Our target is a LytTR family transcriptional regulator from Bacillota.

Target sequence: MSCDDIVYFEKKGRQAVIHTISENFKANMTTEEIWKQLDDKVFAHIHVSYIINLGHIRAIDGDEVVMDNEERLLIARSHKQNLKEKHMEFVRRMV

Starting minibinder: SEALYQLHLRAGRRVFRVLKSRGYKNTDIGAAKYEELMEYVRGTDYSPEMWTELYIDLMDRIIKKYLGDISRERVERLAREVLAEEAPQ

Predicted structure:
């Protein structure tokens, strides 16, 4: 499974759920531990519970992000500006 | 937010039409790339300032990659002039 298939990571106590384009997986790692392994040009924290793949964003709609799998995830107020800035930089790199 | 998207989409298309009229090559390729990236950001709730920043940055990068070496200053000036003409009164 490549990082391109990962839509987002969801915090579940000491574990994380890996949400992919097809099915979900559990990891015996915290989202904090996962974050340390991720490329911060490709992934972003949007909430204490969510780390998303910038390449799988369908839309940023007010206080929610709409992901390619049609899920809507809450953006914590403190992450909102940072997410928009990271998303814009991700788009710039697509040129 | 859809209004800002459409405004910047129209503006970018017009930038490439102006460059075509000035004899630049590959303007169709540049415009196609711009439209591709704009579709990716459609529905994103950027501020007006962020839309303008993205539009100018994309124009500069796309023009440099596909059309030729035009200074950032000249690209920005053209992009802003076009955007002002496309904006509603």
């Amino acid at each position: 499974m490549s990082c391109d298939d990962i839509v987002y990571f969801e915090k579940k106590g000491r574990q994380a759920v890996i949400h992919t384009i097809s099915e979900n997986f559990k990891a015996n790692m915290t989202t904090e531990e996962i974050w340390k392994q991720l490329d911060d040009k490709v992934f972003a924290h949007i909430h204490v519970s969510y780390i998303i793949n910038l390449g799988h964003i369908r839309a940023i709609d007010g206080d929610e992000v709409v992901m390619d799998n049609e899920e809507r995830l809450l953006i914590a107020r403190s992450h909102k500006q940072n997410l928009k800035e990271k998303h814009m930089e991700f788009v710039r790199r697509m040129v | 937010s859809e209004a800002l998207y459409q405004l910047h989409l129209r503006a970018g298309r017009r930038v490439f039409r102006v460059l075509k009229s000035r004899g630049y090559k590959n303007t169709d390729i540049g415009a196609a790339k711009y439209e591709e990236l704009m579709e990716y950001v459609r529905g994103t709730d950027y501020s007006p300032e962020m839309w303008t920043e993205l539009y100018i940055d994309l124009m500069d990068r796309i023009i440099k990659k596909y059309l030729g070496d035009i200074s950032r200053e000249r690209v920005e000036r053209l992009a802003r002039e076009v955007l002002a003409e496309e904006a509603p009164q």

Nothing here has been measured: the structures and every effect on binding are computed predictions.

## Variant 1: K33M

The substitution K33M brings a large loss of predicted affinity. In the starting design, K33 on the binder's second helix hydrogen-bonds to the backbone of target M94 and rests against V95, at the end of the target chain. Methionine's side chain cannot donate that bond, which may matter, but the variant's placement is too uncertain for us to read its contacts. The starting design remains our best so far, the incumbent.

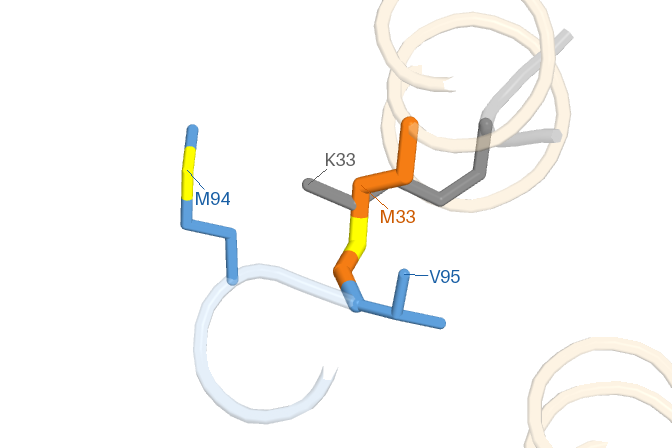
K33M beside target M94 and V95, with the old side chain gray, the new one orange and the target's residues blue. Each close-up shows one of several predicted models, with close polar atoms joined by dashes; some don't hold up in repeat predictions, and the text doesn't count them.

## Variant 2: R74E

With R74E in place, predicted binding is stronger than for the incumbent. This reverses a charge on the binder's fourth helix, where neither arginine nor glutamate keeps in touch with the target, so the contacts do not explain the gain. We carry R74E forward.

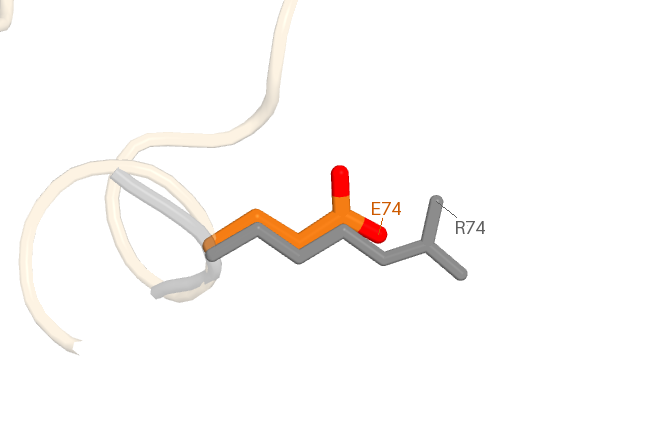
R74E, with no target residue near enough to draw.

## Variant 3: L58F

Next comes L58F, and the result is predicted to bind far more loosely than the incumbent. Leucine, on the binder's third helix, sits against target V91. Phenylalanine reaches V95 as well, but binder K33 loses its packing on V95, and binder K65 its hydrogen bond to that residue's backbone. The larger ring may be crowding the target's tail away from its partners. We keep leucine.

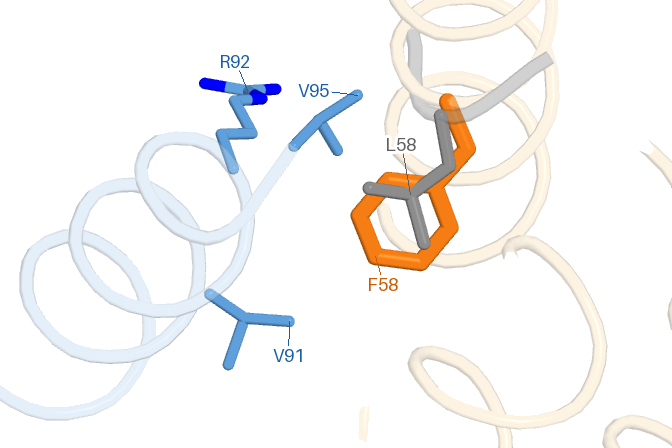
L58F with target V91, R92 and V95.

## Variant 4: D45A

Variant D45A lowers predicted affinity. From a binder loop, D45 makes backbone hydrogen bonds to target I60 and K84, bonds to the backbone of G62, and forms a salt bridge with K84. Alanine preserves the bonds made by its own backbone but gives up the G62 bond and the salt bridge. The carboxylate appears to be useful, and D45 stays.

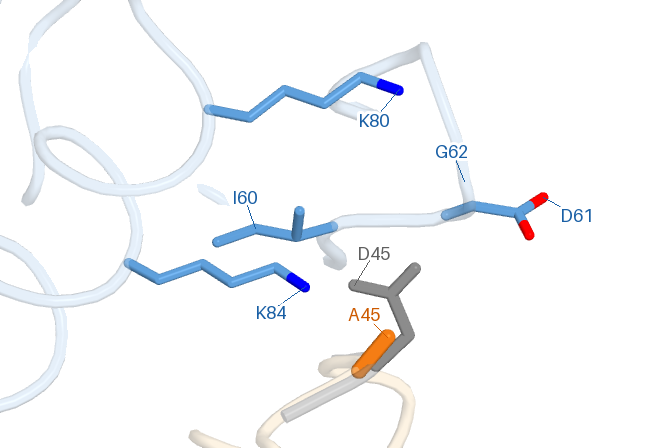
D45A among target I60, D61, G62, K80 and K84.

## Variant 5: R61V

With R61V, modelled binding is far weaker than for the incumbent. R61, on the binder's third helix, lies against target R92 and V95 and hydrogen-bonds to the R92 backbone. Valine still touches both, but the bond disappears, as does the salt bridge from binder E53 to target R92. A short, branched, uncharged side chain seems a poor substitute for a long, basic one, so we keep arginine.

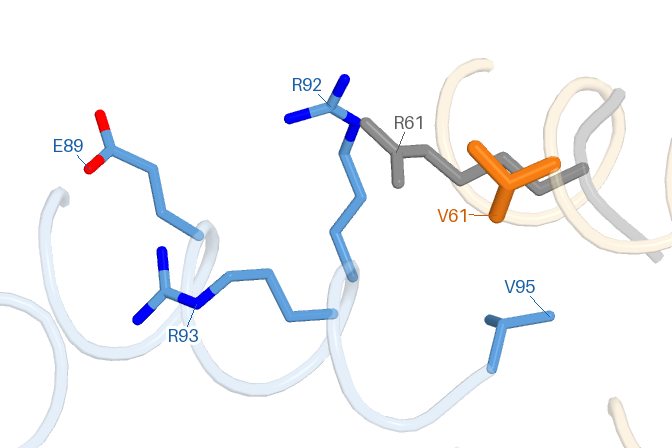
R61V with target E89, R92, R93 and V95.

## Variant 6: V75I

Now we evaluate V75I, which is expected to bind about as tightly as the incumbent. Neither side chain at this fourth-helix position has a lasting contact with the target. Elsewhere, binder M50 stops touching target E85, at no evident cost. The incumbent stands.

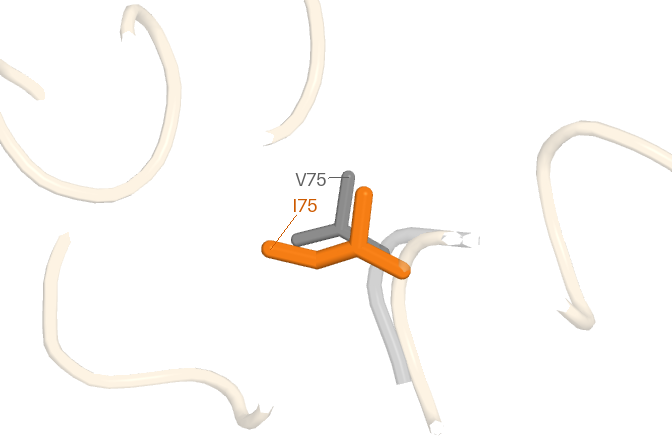
V75I, with no target residue within drawing distance.

## Variant 7: D57E

The substitution D57E gives a loss of predicted affinity. Aspartate, on the binder's third helix, both touches target R92 and forms a salt bridge with it, whereas glutamate only touches it. Binder L58 now meets that arginine too, while binder R61 loses its bond to the R92 backbone and has its positive charge close to that of R92. One extra methylene apparently upsets the local geometry, even with the charge conserved. We retain D57.

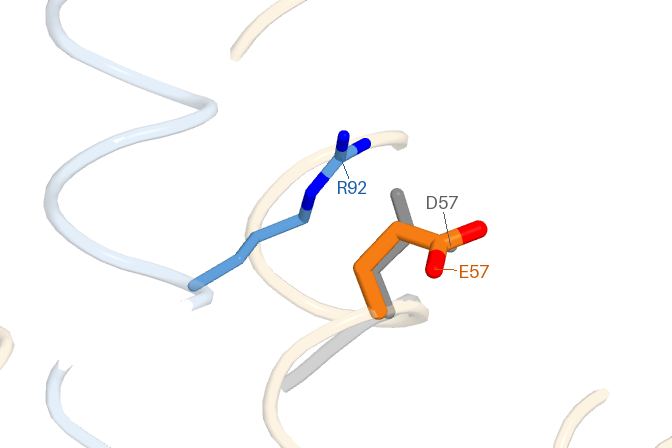
D57E next to target R92.

## Variant 8: K33H

With K33H in place, predicted binding is about the same as for the incumbent. Histidine reproduces lysine's hydrogen bond to the backbone of target M94 and its contact with V95, although binder L37 no longer reaches V95. This suggests that donating a hydrogen bond matters more here than being lysine. With no gain, K33 stays.

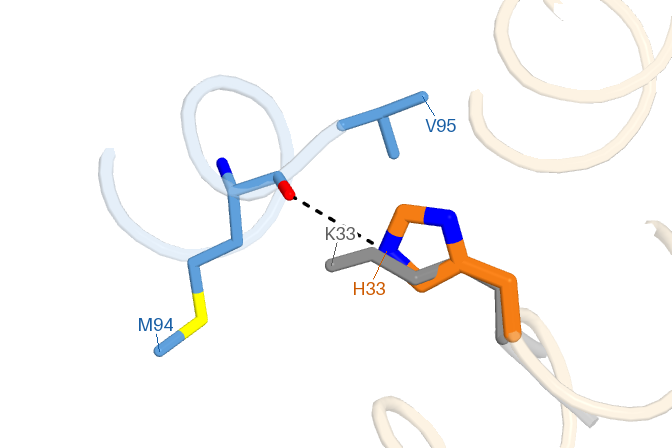
K33H alongside target M94 and V95.

## Variant 9: D45K

We turn to D45K, predicted to be a far looser binder than the incumbent. Lysine keeps the backbone pairing with target I60 and leans on target D61, forming a salt bridge, but the bonds to G62 and K84 are gone. Elsewhere, binder R61 gains a salt bridge to target E89, while binder Y46 and M50 lose touch with target K84 and E85, respectively.

The new salt bridges evidently do not compensate. Taken with D45A, the likely lesson is that removing the negative charge near target K84 hurts, and reversing it hurts more. We keep aspartate.

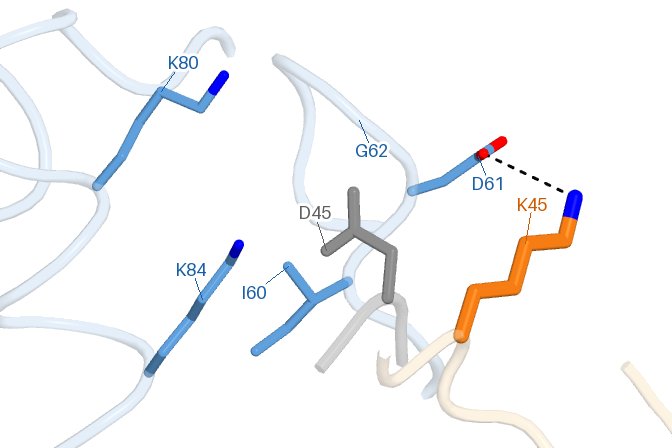
D45K among target I60, D61, G62, K80 and K84.

## Variant 10: Y40R

Variant Y40R yields a gain in predicted affinity. In the incumbent, this tyrosine on the binder's second helix rests on target M94. Arginine keeps that contact and adds a hydrogen bond to the backbone of target G55, while binder T44 gains one to the backbone of target I60. The new bonds could contribute, but the site may simply be better off without the bulky aromatic ring. Y40R joins R74E in the incumbent.

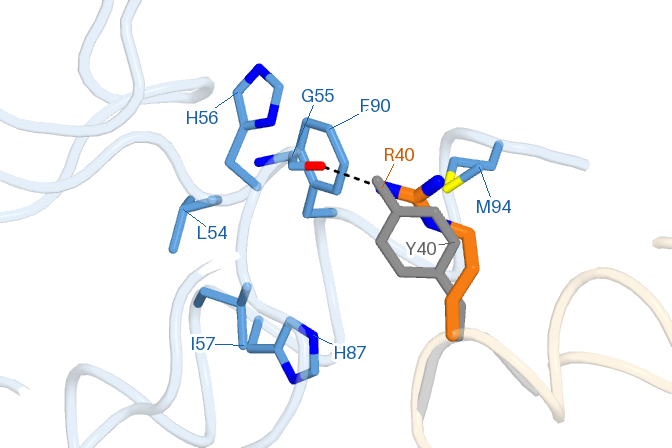
Y40R with target residues including L54, G55, H87, F90 and M94.

## Variant 11: R61K

With R61K, computed binding roughly matches the incumbent's. Lysine still touches target V95, but has neither arginine's packing against R92 nor its bond to the R92 backbone. So losing that bond is unlikely to be the whole explanation for the valine result. Length and positive charge, which lysine and arginine share, fit the evidence better. R61 remains.

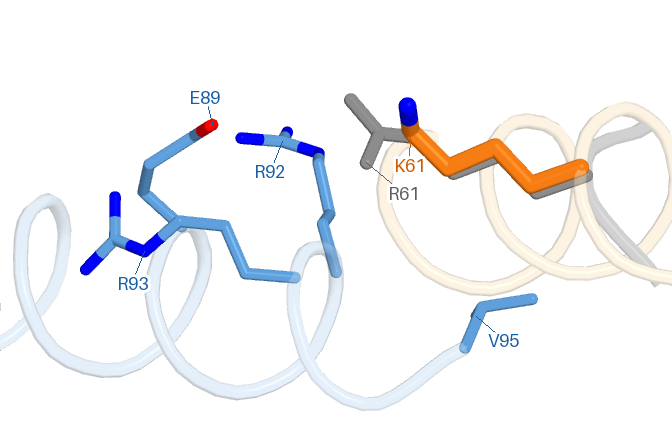
R61K near target E89, R92, R93 and V95.

## Variant 12: K33I

Here the substitution is K33I, and the modelled binder holds the target far more loosely than the incumbent does. Isoleucine makes no persistent target contact, forfeiting lysine's hold on M94 and V95. Binder L37 shifts from target V95 to V91, and binder T44 loses its bond to target I60. Methionine and isoleucine both fare badly where histidine is tolerated, which points to a need for a polar donor. We keep lysine.

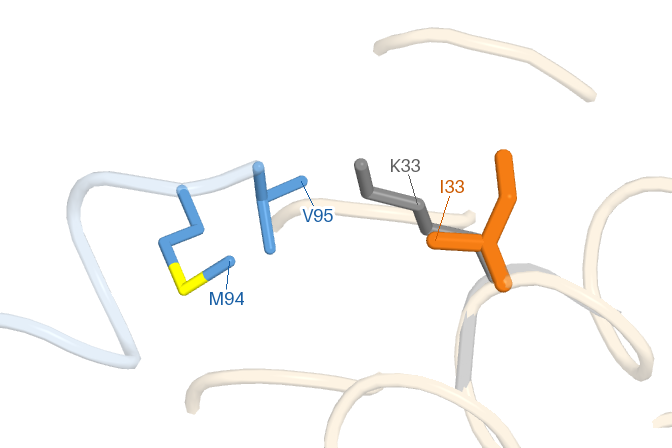
K33I with target M94 and V95.

## Variant 13: L37I

Variant L37I leaves predicted affinity about level. On the binder's second helix, either isomer nestles against target M94 and V95, so both seem to supply suitable hydrophobic surface. Binder R40 gains a salt bridge with target D68, and binder L54 a contact with target V91, without a clear benefit. L37 stays.

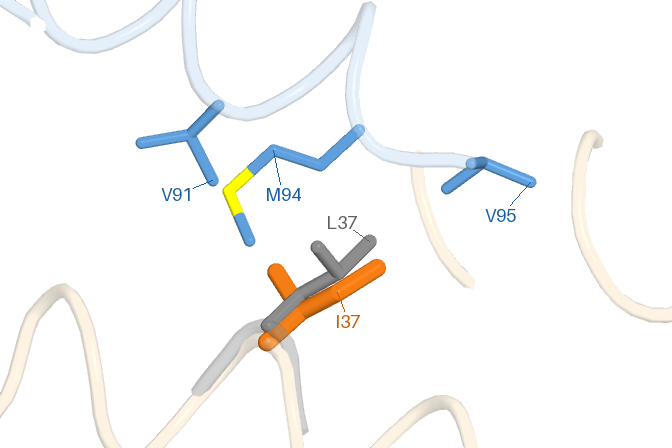
L37I beside target V91, M94 and V95.

## Variant 14: R40L

With R40L in place, binding is expected to be about as strong as for the incumbent. Leucine gives up the bond to target G55 and the contact with M94, and settles against V91 instead. That hydrogen bond therefore looks dispensable, at least when hydrophobic packing is available. The incumbent keeps R40.

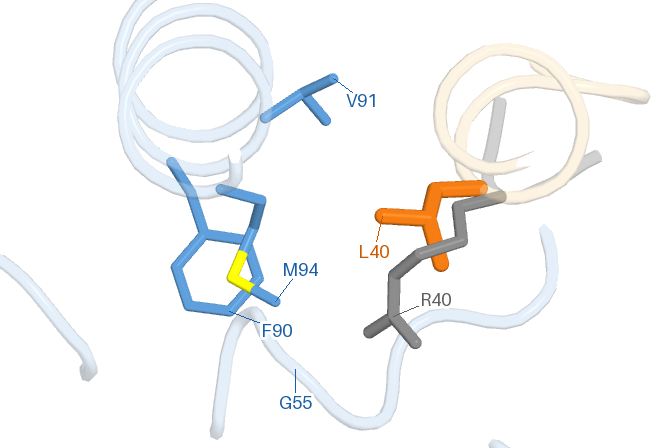
R40L with target G55, F90, V91 and M94.

## Variant 15: G43Y

Now consider G43Y, which gives a tighter predicted binder than the incumbent. Glycine, in the binder's loop, only grazes target A59, I60 and D61. Tyrosine lies against R58 and A59 on that target strand and pairs backbone to backbone with I60. Binder T44 loses its bond to I60, but binder D45 now packs there, and binder Y46 bonds to the backbone of target M88.

Plausibly, the ring covers surface that glycine cannot, while the less flexible backbone helps seat the loop along the strand. We carry G43Y forward.

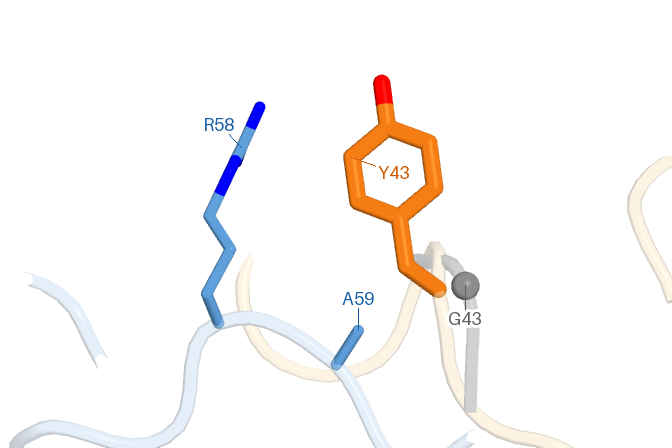
G43Y next to target R58 and A59.

## Variant 16: R40V

The substitution R40V leaves predicted affinity on a par with the incumbent's. Valine maintains the contact with target M94 without bonding to G55, and binder Y46 loses its bond to the backbone of target M88. Since leucine and valine each match arginine, the earlier gain may owe more to removing tyrosine than to adding a charge or a hydrogen bond. The incumbent is unchanged.

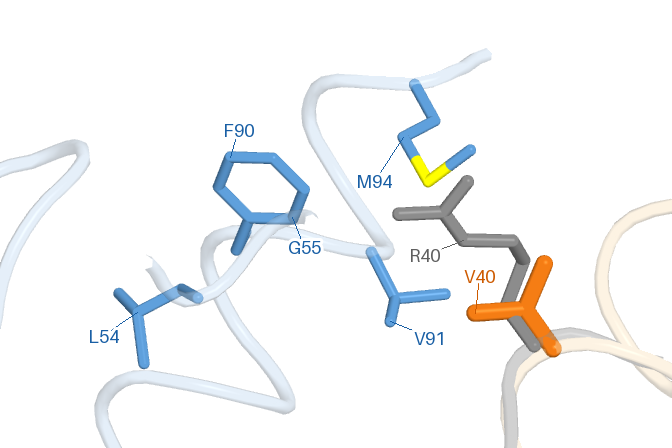
R40V with target L54, G55, F90, V91 and M94.

## The resulting design and what it teaches

The best design overall combines Y40R, G43Y and R74E. It is predicted to bind far better than the starting design, and its interface is modelled with confidence.

Final sequence: SEALYQLHLRAGRRVFRVLKSRGYKNTDIGAAKYEELMERVRYTDYSPEMWTELYIDLMDRIIKKYLGDISREEVERLAREVLAEEAPQ

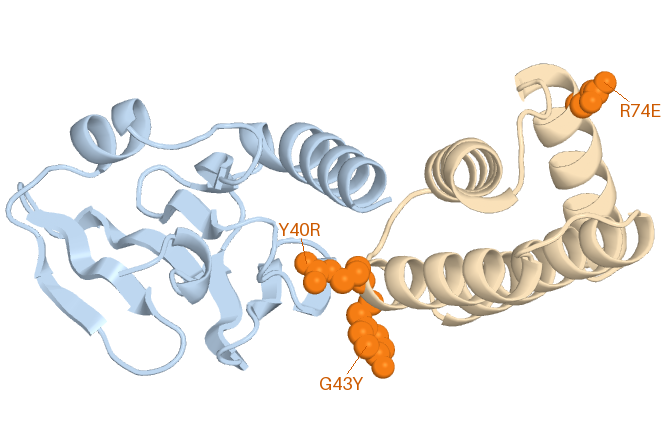
The whole final complex, with the target pale blue, the binder pale orange and the side chains that differ from the start as orange spheres.

So what does this target want? Along its R58 to D61 strand, the predictions favor a binder loop that pairs with the backbone of I60, with tyrosine at position 43 to cover target R58 and A59, and aspartate at 45 to engage target G62 and K84.

Along the target's last helix and tail, they favor a hydrogen-bond donor at binder position 33, either lysine or histidine, aspartate at 57 facing target R92, and a long, basic side chain at 61. Leucine and isoleucine both serve at 37, while 40 accepts arginine, leucine or valine. Binder V41, Y46, M50, L54 and I62 supply further packing, and E53 and K65 add polar links, though none of these is tested by substitution. Away from the interface, glutamate is favored over arginine at 74, for reasons the contacts do not reveal.

The predictions argue against methionine or isoleucine at binder position 33, removing or reversing the charge at 45, lengthening the acid at 57, phenylalanine at 58 and valine at 61. They favor adding contact along the target's strand while preserving the polar links to its K84, R92 and tail.